The target was the COP-associated protein of Helicobacter, possibly a single domain of it. The site combined an acidic helix, a lysine-bearing helix and nearby loops, including the C-terminal stretch. Every structure and binding outcome here came from computation, not experiment.

Target sequence: MKIDIPVKGMTCQHCVDKIEKFVGELEGVSYIGVDLDKQSVQVEFSAPASAEAIEEAILDAGYELG

Starting antibody Fv: VH: QVQLVQSGAEVKKPGASVKVSCKASGYNFTGLLMNWVRQAPGQGLEWIGVINPKSGKTWLDQKFKDRVTITVDKSTSTAYMELSSLRSEDTAVYYCARFVGPGSPDTYWGQGTLVTVSS VL: EIVLTQSPATLSLSPGERATLSCRASESLSFGSDMELNWFQQKPGQPPKLLIHAASNLASGVPSRFSGSGSGTDFTLTISSLEPEDFAVYFCQQNKSRFKTFGGGTKVEIK

Co-folded model of the target and the binder:
Amino acid sequence: MKIDIPVKGMTCQHCVDKIEKFVGELEGVSYIGVDLDKQSVQVEFSAPASAEAIEEAILDAGYELG
Amino acid sequence: QVQLVQSGAEVKKPGASVKVSCKASGYNFTGLLMNWVRQAPGQGLEWIGVINPKSGKTWLDQKFKDRVTITVDKSTSTAYMELSSLRSEDTAVYYCARFVGPGSPDTYWGQGTLVTVSS
Amino acid sequence: EIVLTQSPATLSLSPGERATLSCRASESLSFGSDMELNWFQQKPGQPPKLLIHAASNLASGVPSRFSGSGSGTDFTLTISSLEPEDFAVYFCQQNKSRFKTFGGGTKVEIK
């Protein structure tokens, strides 16, 4: 499964690293692409990961969904 | 511009409940966690809990787990915090707040709601 | 739970003096090269205002006399030369995840 999530406030490499860590800890996530220019996060995943869990991880890292 | 506007001050008796509202504007309400924090007079800040407004899922500090309910109304962009079985030590200013992570310094607090619990 | 301990509880100083405020965390607040520690200023009757994020970055509109430093578990807020408007209470906050905690605060008061 593949999702592209708009995320506001990603201004630096620290933002990339934190999102990758929080989302990457979810079981079933296989790819994370953070695009600072587009302000979006692309995620490829399978169960037990879900779109909701991925969004929660981004929120938990302290970033705003677009 | 981001605003968090809270309901007015409340006076309650011990054993009652209080429900504080927080109306958000100026941002995507379902796109950020909403926190609740309180401050007793002359005391420090105490985190109560947080809600994901999109899913309605909540996380509470263990101290409040049995007495606090946090909810949202997505249609009005309003968060609510209800505290039950009130005691005199619950007298505090209650804040809603949005906190954002490093690289995004946009942190906003509501104006605060004073809840006074007295017999 | 991450406990934040602030010291001193009260700092009595005059305008123009340097203020040094301490915050110690019960566990490391490191994330990569950055530290997940914020500083807030609070004046009576007002909500807190963000001063410093990620231990050392000034928030928008905050004067350069404020600075933050530290790493791991030990953090410092410094006000290089106190102005009359700086007499307030200061809180540190850890920001590692959705679970937030605050220090007990340091009141900076006029001597």

Numbering ran sequentially along each chain, with antibody residues marked VH or VL. Each candidate was built on and compared with the template, the best design so far.

## Candidate 1

Asparagine went in place of VH Lys54 and lysine in place of VL Arg98, which had formed salt bridges with target Glu55 and Asp60, respectively. Predicted affinity decreased. No reliable pose emerged, so neither mutation could be singled out, although asparagine could not have kept a salt bridge.

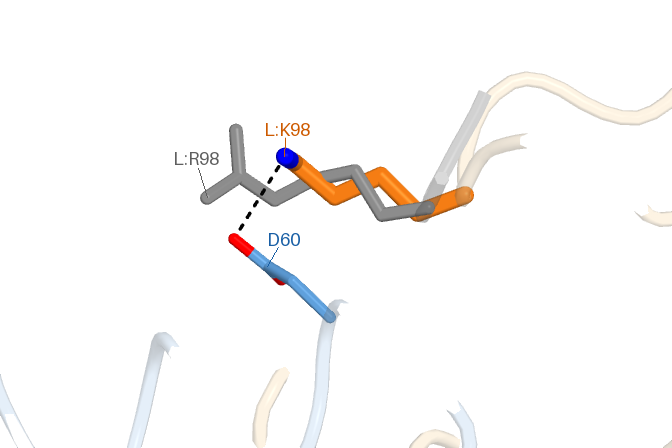
Lysine in place of VL Arg98 near target Asp60, with the old side chain gray, the new orange and the target blue. These views use one predicted model apiece and draw its polar contacts as dashes; the text follows the consensus of the predictions, so the two can differ.

## Candidate 2

Arginine was put in place of VH Lys57, which lay against target Glu56 in a salt bridge. The calculation favored it, and it became the template. The bridge persisted, and VH Asn52 gained a hydrogen bond to the same glutamate. Arginine's broader charged group may have suited this acidic surface.

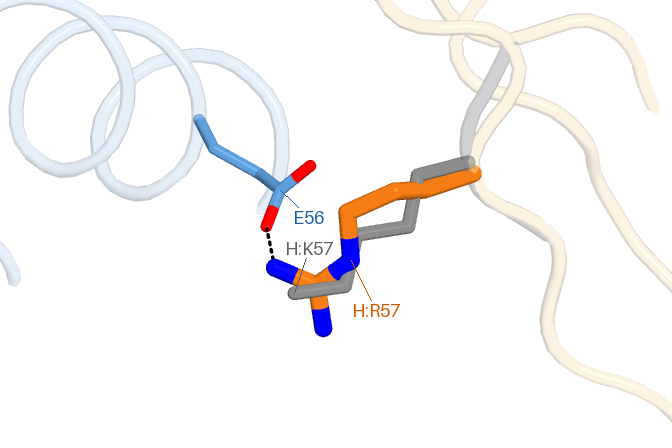
Arginine in place of VH Lys57, with target Glu56.

## Candidate 3

This candidate had isoleucine in place of VH Gly31 and tyrosine in place of VH Asn52. The glycine had bonded backbone to backbone with target Leu65, and the asparagine to target Glu56. A large loss was predicted. The complex could not be modelled reliably, leaving crowding at either position as only a guess.

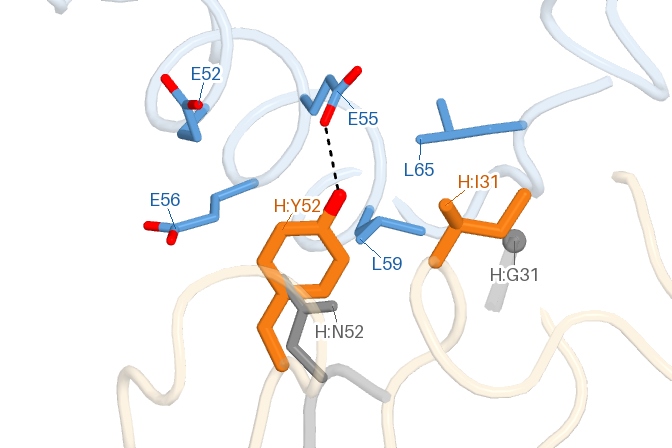
Isoleucine at VH 31 and tyrosine at VH 52, with target Glu56, Leu59 and Leu65.

## Candidate 4

Lysine went in place of VH Asn52 and histidine in place of VH Trp59, both of which had touched target Glu56. The pair was predicted to be harmful. Lysine bridged to target Asp60, but histidine made no lasting contact. The new charge pair may not have repaid the loss of tryptophan's broad surface.

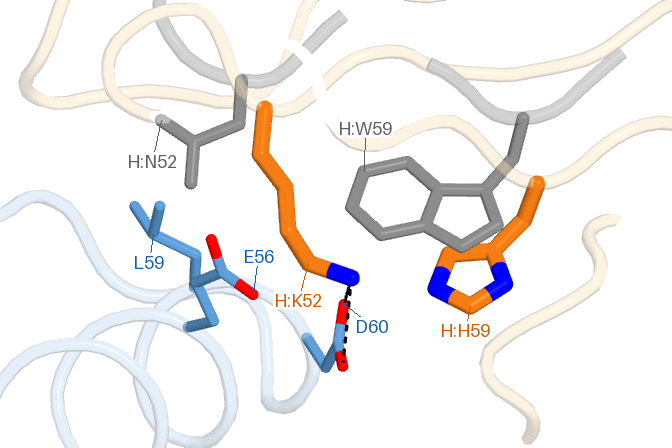
Lysine at VH 52 and histidine at VH 59, with target Glu56 and Asp60.

## Candidate 5

Tyrosine was put in place of VH Leu33, which rested on target Leu59, and phenylalanine in place of VH Asn52, the partner of target Glu56. Predicted affinity increased, and both joined the template. Tyrosine hydrogen-bonded to target Asp60 and the Glu56 backbone, while phenylalanine covered target Glu55, Glu56, Leu59 and Leu65. Together the rings probably buried more of the leucine patch.

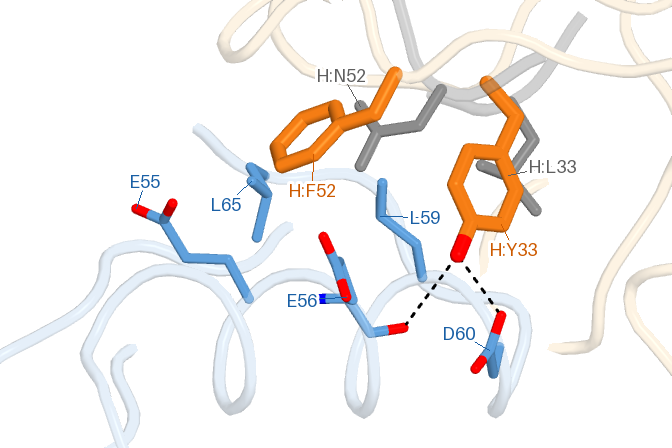
Tyrosine at VH 33 and phenylalanine at VH 52, with target Glu56, Leu59, Asp60 and Leu65.

## Candidate 6

Phenylalanine went in place of VH Gly31, backbone partner of target Leu65, and lysine in place of VH Pro102, which touched target Lys18, Gly62 and Tyr63. The candidate was predicted to bind much worse. Phenylalanine touched target Leu65 and Gly66, and lysine bonded to the Gly62 backbone, but VH positions 28, 31 and 103 lost their hydrogen bonds. Bulkier residues may have displaced both loops.

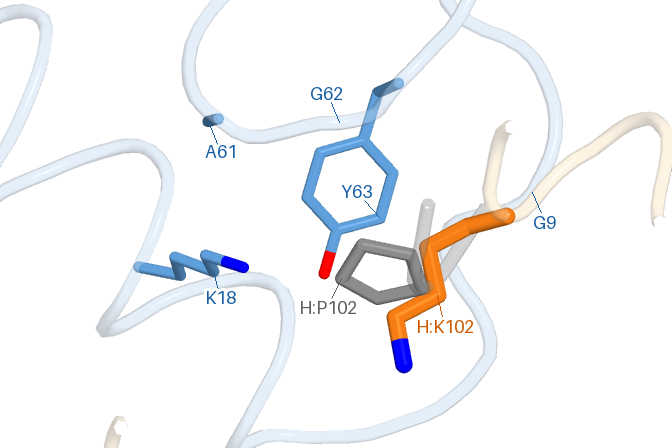
Lysine in place of VH Pro102, with target Lys18, Gly62 and Tyr63.

## Candidate 7

Leucine went in place of VH Tyr27, which grazed target Glu64, and phenylalanine in place of VH Tyr33, which hydrogen-bonded to target Glu56 and Asp60. The calculation disfavored the pair. Leucine made no stable contact, and phenylalanine kept its packing without the hydrogen bonds. The missing hydroxyl was a plausible cause, though not tested alone.

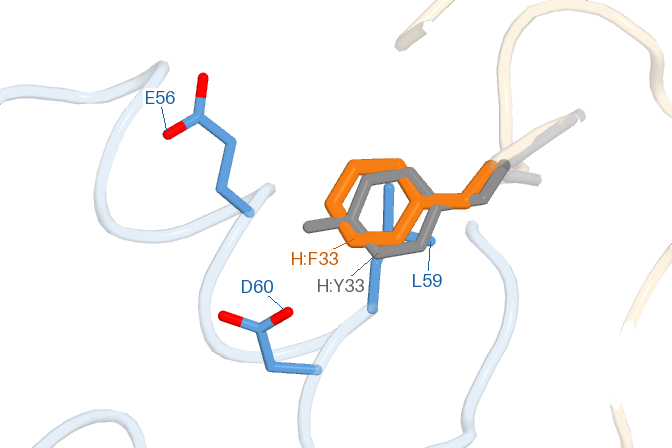
Phenylalanine in place of VH Tyr33, with target Glu56, Leu59 and Asp60.

## Candidate 8

Alanine was put in place of VH Gly103, whose backbone bonded to that of target Gly62. It was predicted to bind worse. Alanine touched target Gly9 and Tyr63 but lost the bond, suggesting that this turn needed glycine's small size or flexibility.

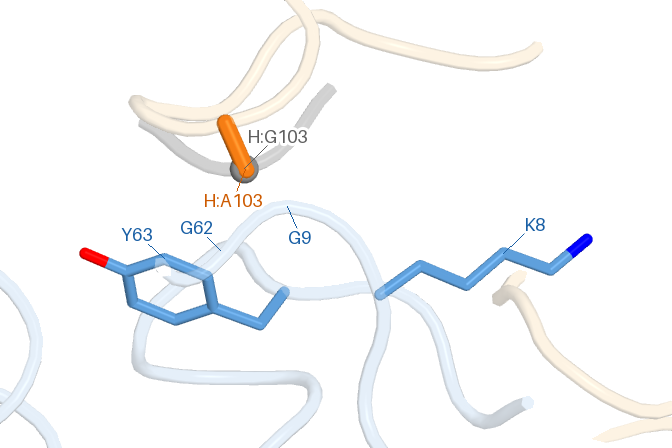
Alanine in place of VH Gly103, with target Gly9, Gly62 and Tyr63.

## Candidate 9

Tyrosine went in place of VH Asn28, which bonded to the backbone of target Leu65 and Gly66, and tryptophan in place of VL Glu36, which bridged to target Lys18. The result was a predicted loss. Tyrosine lay on the same residues, tryptophan met target Ala61 and Gly62, and VL Asp34 took over the bridge. Packing apparently substituted poorly for the original polar contacts.

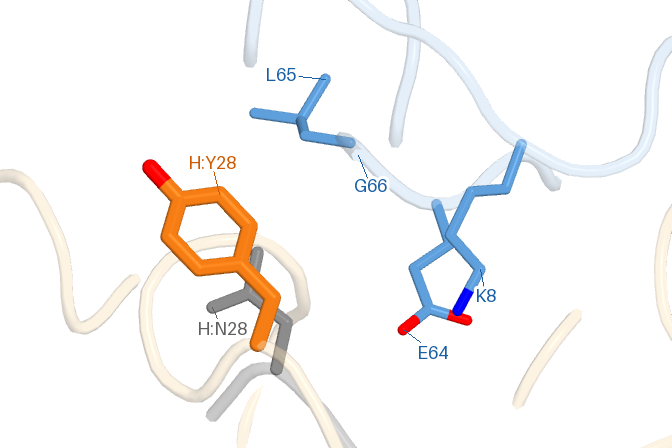
Tyrosine in place of VH Asn28, with target Leu65 and Gly66.

## Candidate 10

Methionine was tried in place of VH Gly103, the backbone partner of target Gly62. Predicted affinity fell. The bond disappeared and methionine found no steady partner. As with alanine, a side chain seemed to disturb the turn.

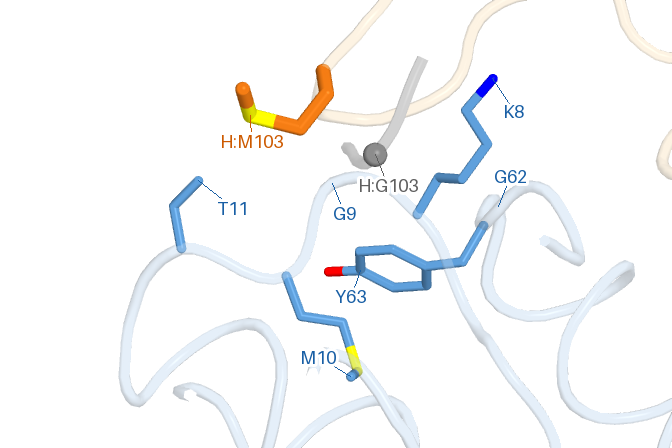
Methionine in place of VH Gly103, with target Gly9, Gly62 and Tyr63.

## Candidate 11

Asparagine went in place of VH Pro102, which lay against target Lys18, Gly62 and Tyr63, and glycine in place of VL Arg98, which bridged to target Asp60. The calculation strongly disfavored this candidate. It yielded no trustworthy pose. Losing proline's rigidity, arginine's charge or both might have been responsible.

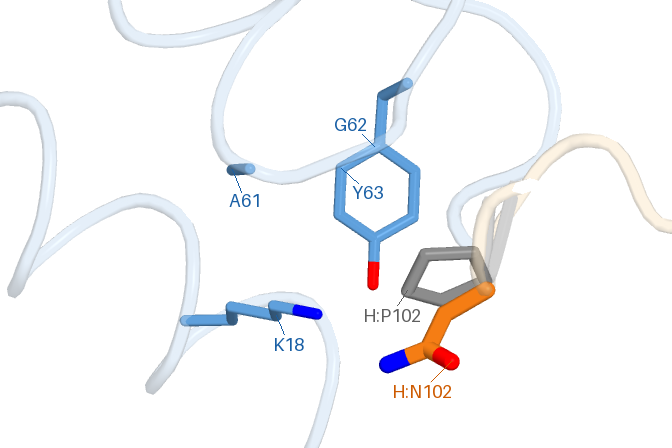
Asparagine in place of VH Pro102, with target Lys18, Gly62 and Tyr63.

## Candidate 12

Arginine was put in place of VH Lys54, which bridged to target Glu55, and isoleucine in place of VH Gly101, which brushed target Gly62. Predicted affinity dropped sharply. Arginine kept the bridge, and isoleucine bonded to the target Gly62 backbone and touched Tyr63, but VH Asn28 and Gly103 each lost a hydrogen bond. The branched isoleucine was the likelier, though unproven, cause.

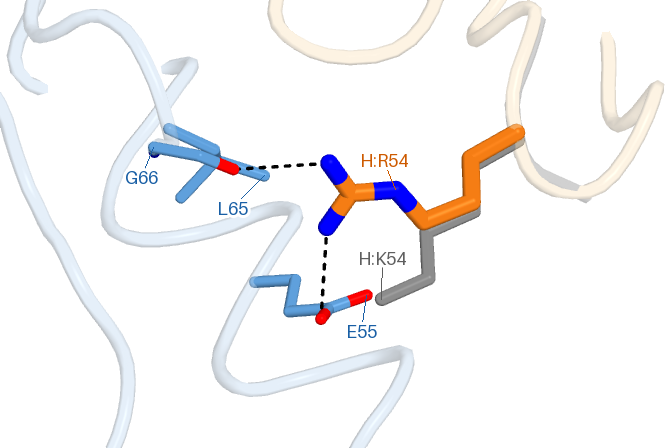
Arginine in place of VH Lys54, with target Glu55.

## Candidate 13

Threonine went in place of VH Leu32, which leaned on target Glu64, and valine in place of VH Ser55, which had no stable contact. The pair was predicted to be helpful and was carried forward. Threonine hydrogen-bonded to target Glu64, VH Arg98 regained a bridge to it, and valine touched target Glu52. Polar partners probably suited Glu64, and the gain came despite VH Gly103 losing its backbone bond.

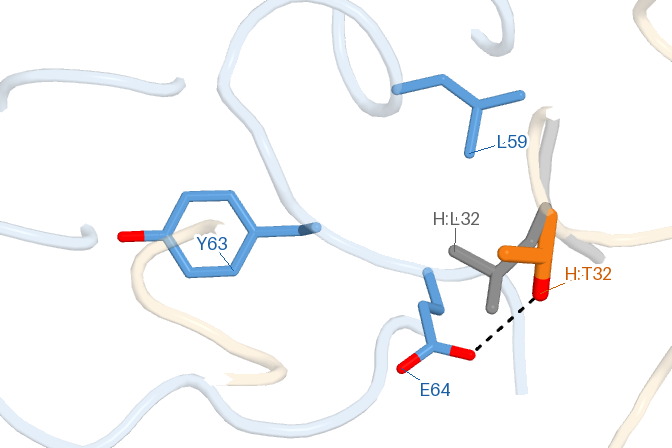
Threonine in place of VH Leu32, with target Glu64.

## Candidate 14

Alanine was put in place of VH Gly101, which only skimmed target Gly62. The mutation was predicted to be harmful. Alanine nevertheless gained packing and a backbone bond with that residue, so the contacts did not explain the result.

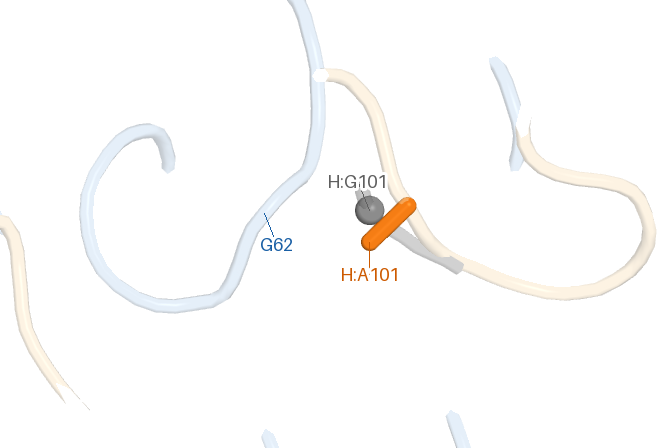
Alanine in place of VH Gly101, with target Gly62.

## Candidate 15

Aspartate went in place of VH Phe52, which covered target Glu55, Glu56, Leu59 and Leu65, and glycine in place of VL Lys96, which grazed target Phe22. The predicted loss was large. Aspartate gave up the ring's packing and sat near the like-charged target Glu56, while glycine made only faint contacts. Repulsion and uncovered leucines were likely contributors.

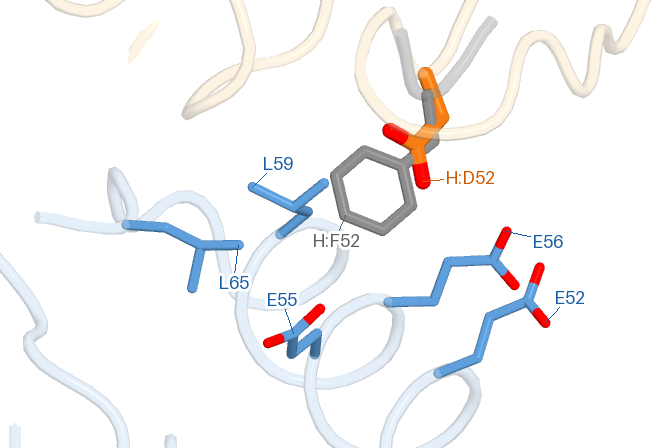
Aspartate in place of VH Phe52, with target Glu55, Glu56, Leu59 and Leu65.

## Candidate 16

Serine went in place of VH Thr32, which hydrogen-bonded to target Glu64, and aspartate in place of VL Glu36, which bridged to target Lys18. A gain was predicted, and both entered the template. Both interactions survived, and VH Gly103 recovered its backbone bond to target Gly62. The smaller side chains may have let that loop settle.

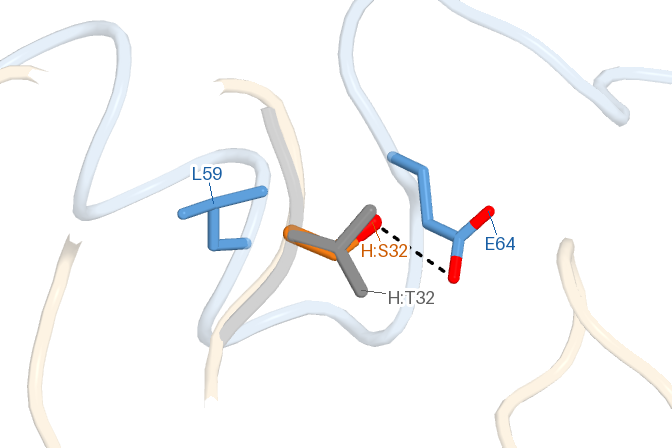
Serine in place of VH Thr32, with target Leu59 and Glu64.

## The resulting design

Candidate 16 was the best overall, with a confidently modelled interface, and was predicted to bind far better than the start. It carried VH Ser32, Tyr33, Phe52, Val55 and Arg57, and VL Asp36.

Final sequence: VH: QVQLVQSGAEVKKPGASVKVSCKASGYNFTGSYMNWVRQAPGQGLEWIGVIFPKVGRTWLDQKFKDRVTITVDKSTSTAYMELSSLRSEDTAVYYCARFVGPGSPDTYWGQGTLVTVSS VL: EIVLTQSPATLSLSPGERATLSCRASESLSFGSDMDLNWFQQKPGQPPKLLIHAASNLASGVPSRFSGSGSGTDFTLTISSLEPEDFAVYFCQQNKSRFKTFGGGTKVEIK

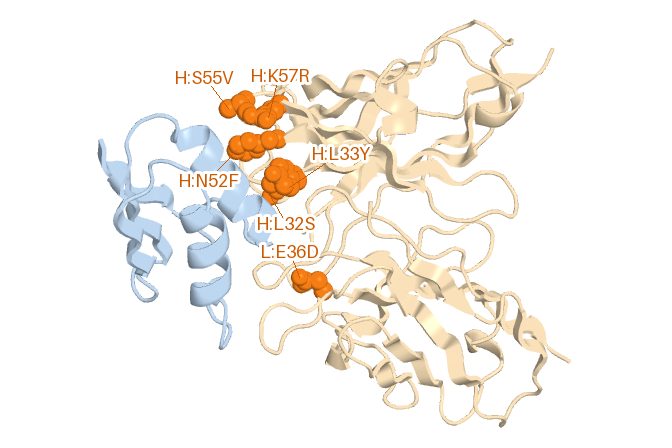
The whole final complex, with the target pale blue, the antibody pale orange and the changed side chains as orange spheres.

## What the predictions favored

On the acidic helix, the predictions favored aromatic cover of target Leu59 by VH Tyr33 and Phe52, with the tyrosine hydroxyl reaching Asp60 and VH Trp59 resting on Glu56. Around them, VH Lys54, VH Arg57 and VL Arg98 supplied positive charges for target Glu55, Glu56 and Asp60. On the other helix, target Lys18 paired with a short acid at VL 36 and lay under VL Phe31.

The target's C-terminal stretch suited small or polar partners: a hydroxyl at VH 32 and VH Arg98 for Glu64, and VH Asn28 and Gly31 for the backbone beyond it. The predictions argued for keeping VH Gly101, Pro102 and Gly103 beside target Gly62, and against bulk at VH 28 or 31, an acid at VH 52, or giving up the salt bridges. Only Arg57 and the two VH glycines at 101 and 103 were tested through single mutations, so the other preferences remained less certain.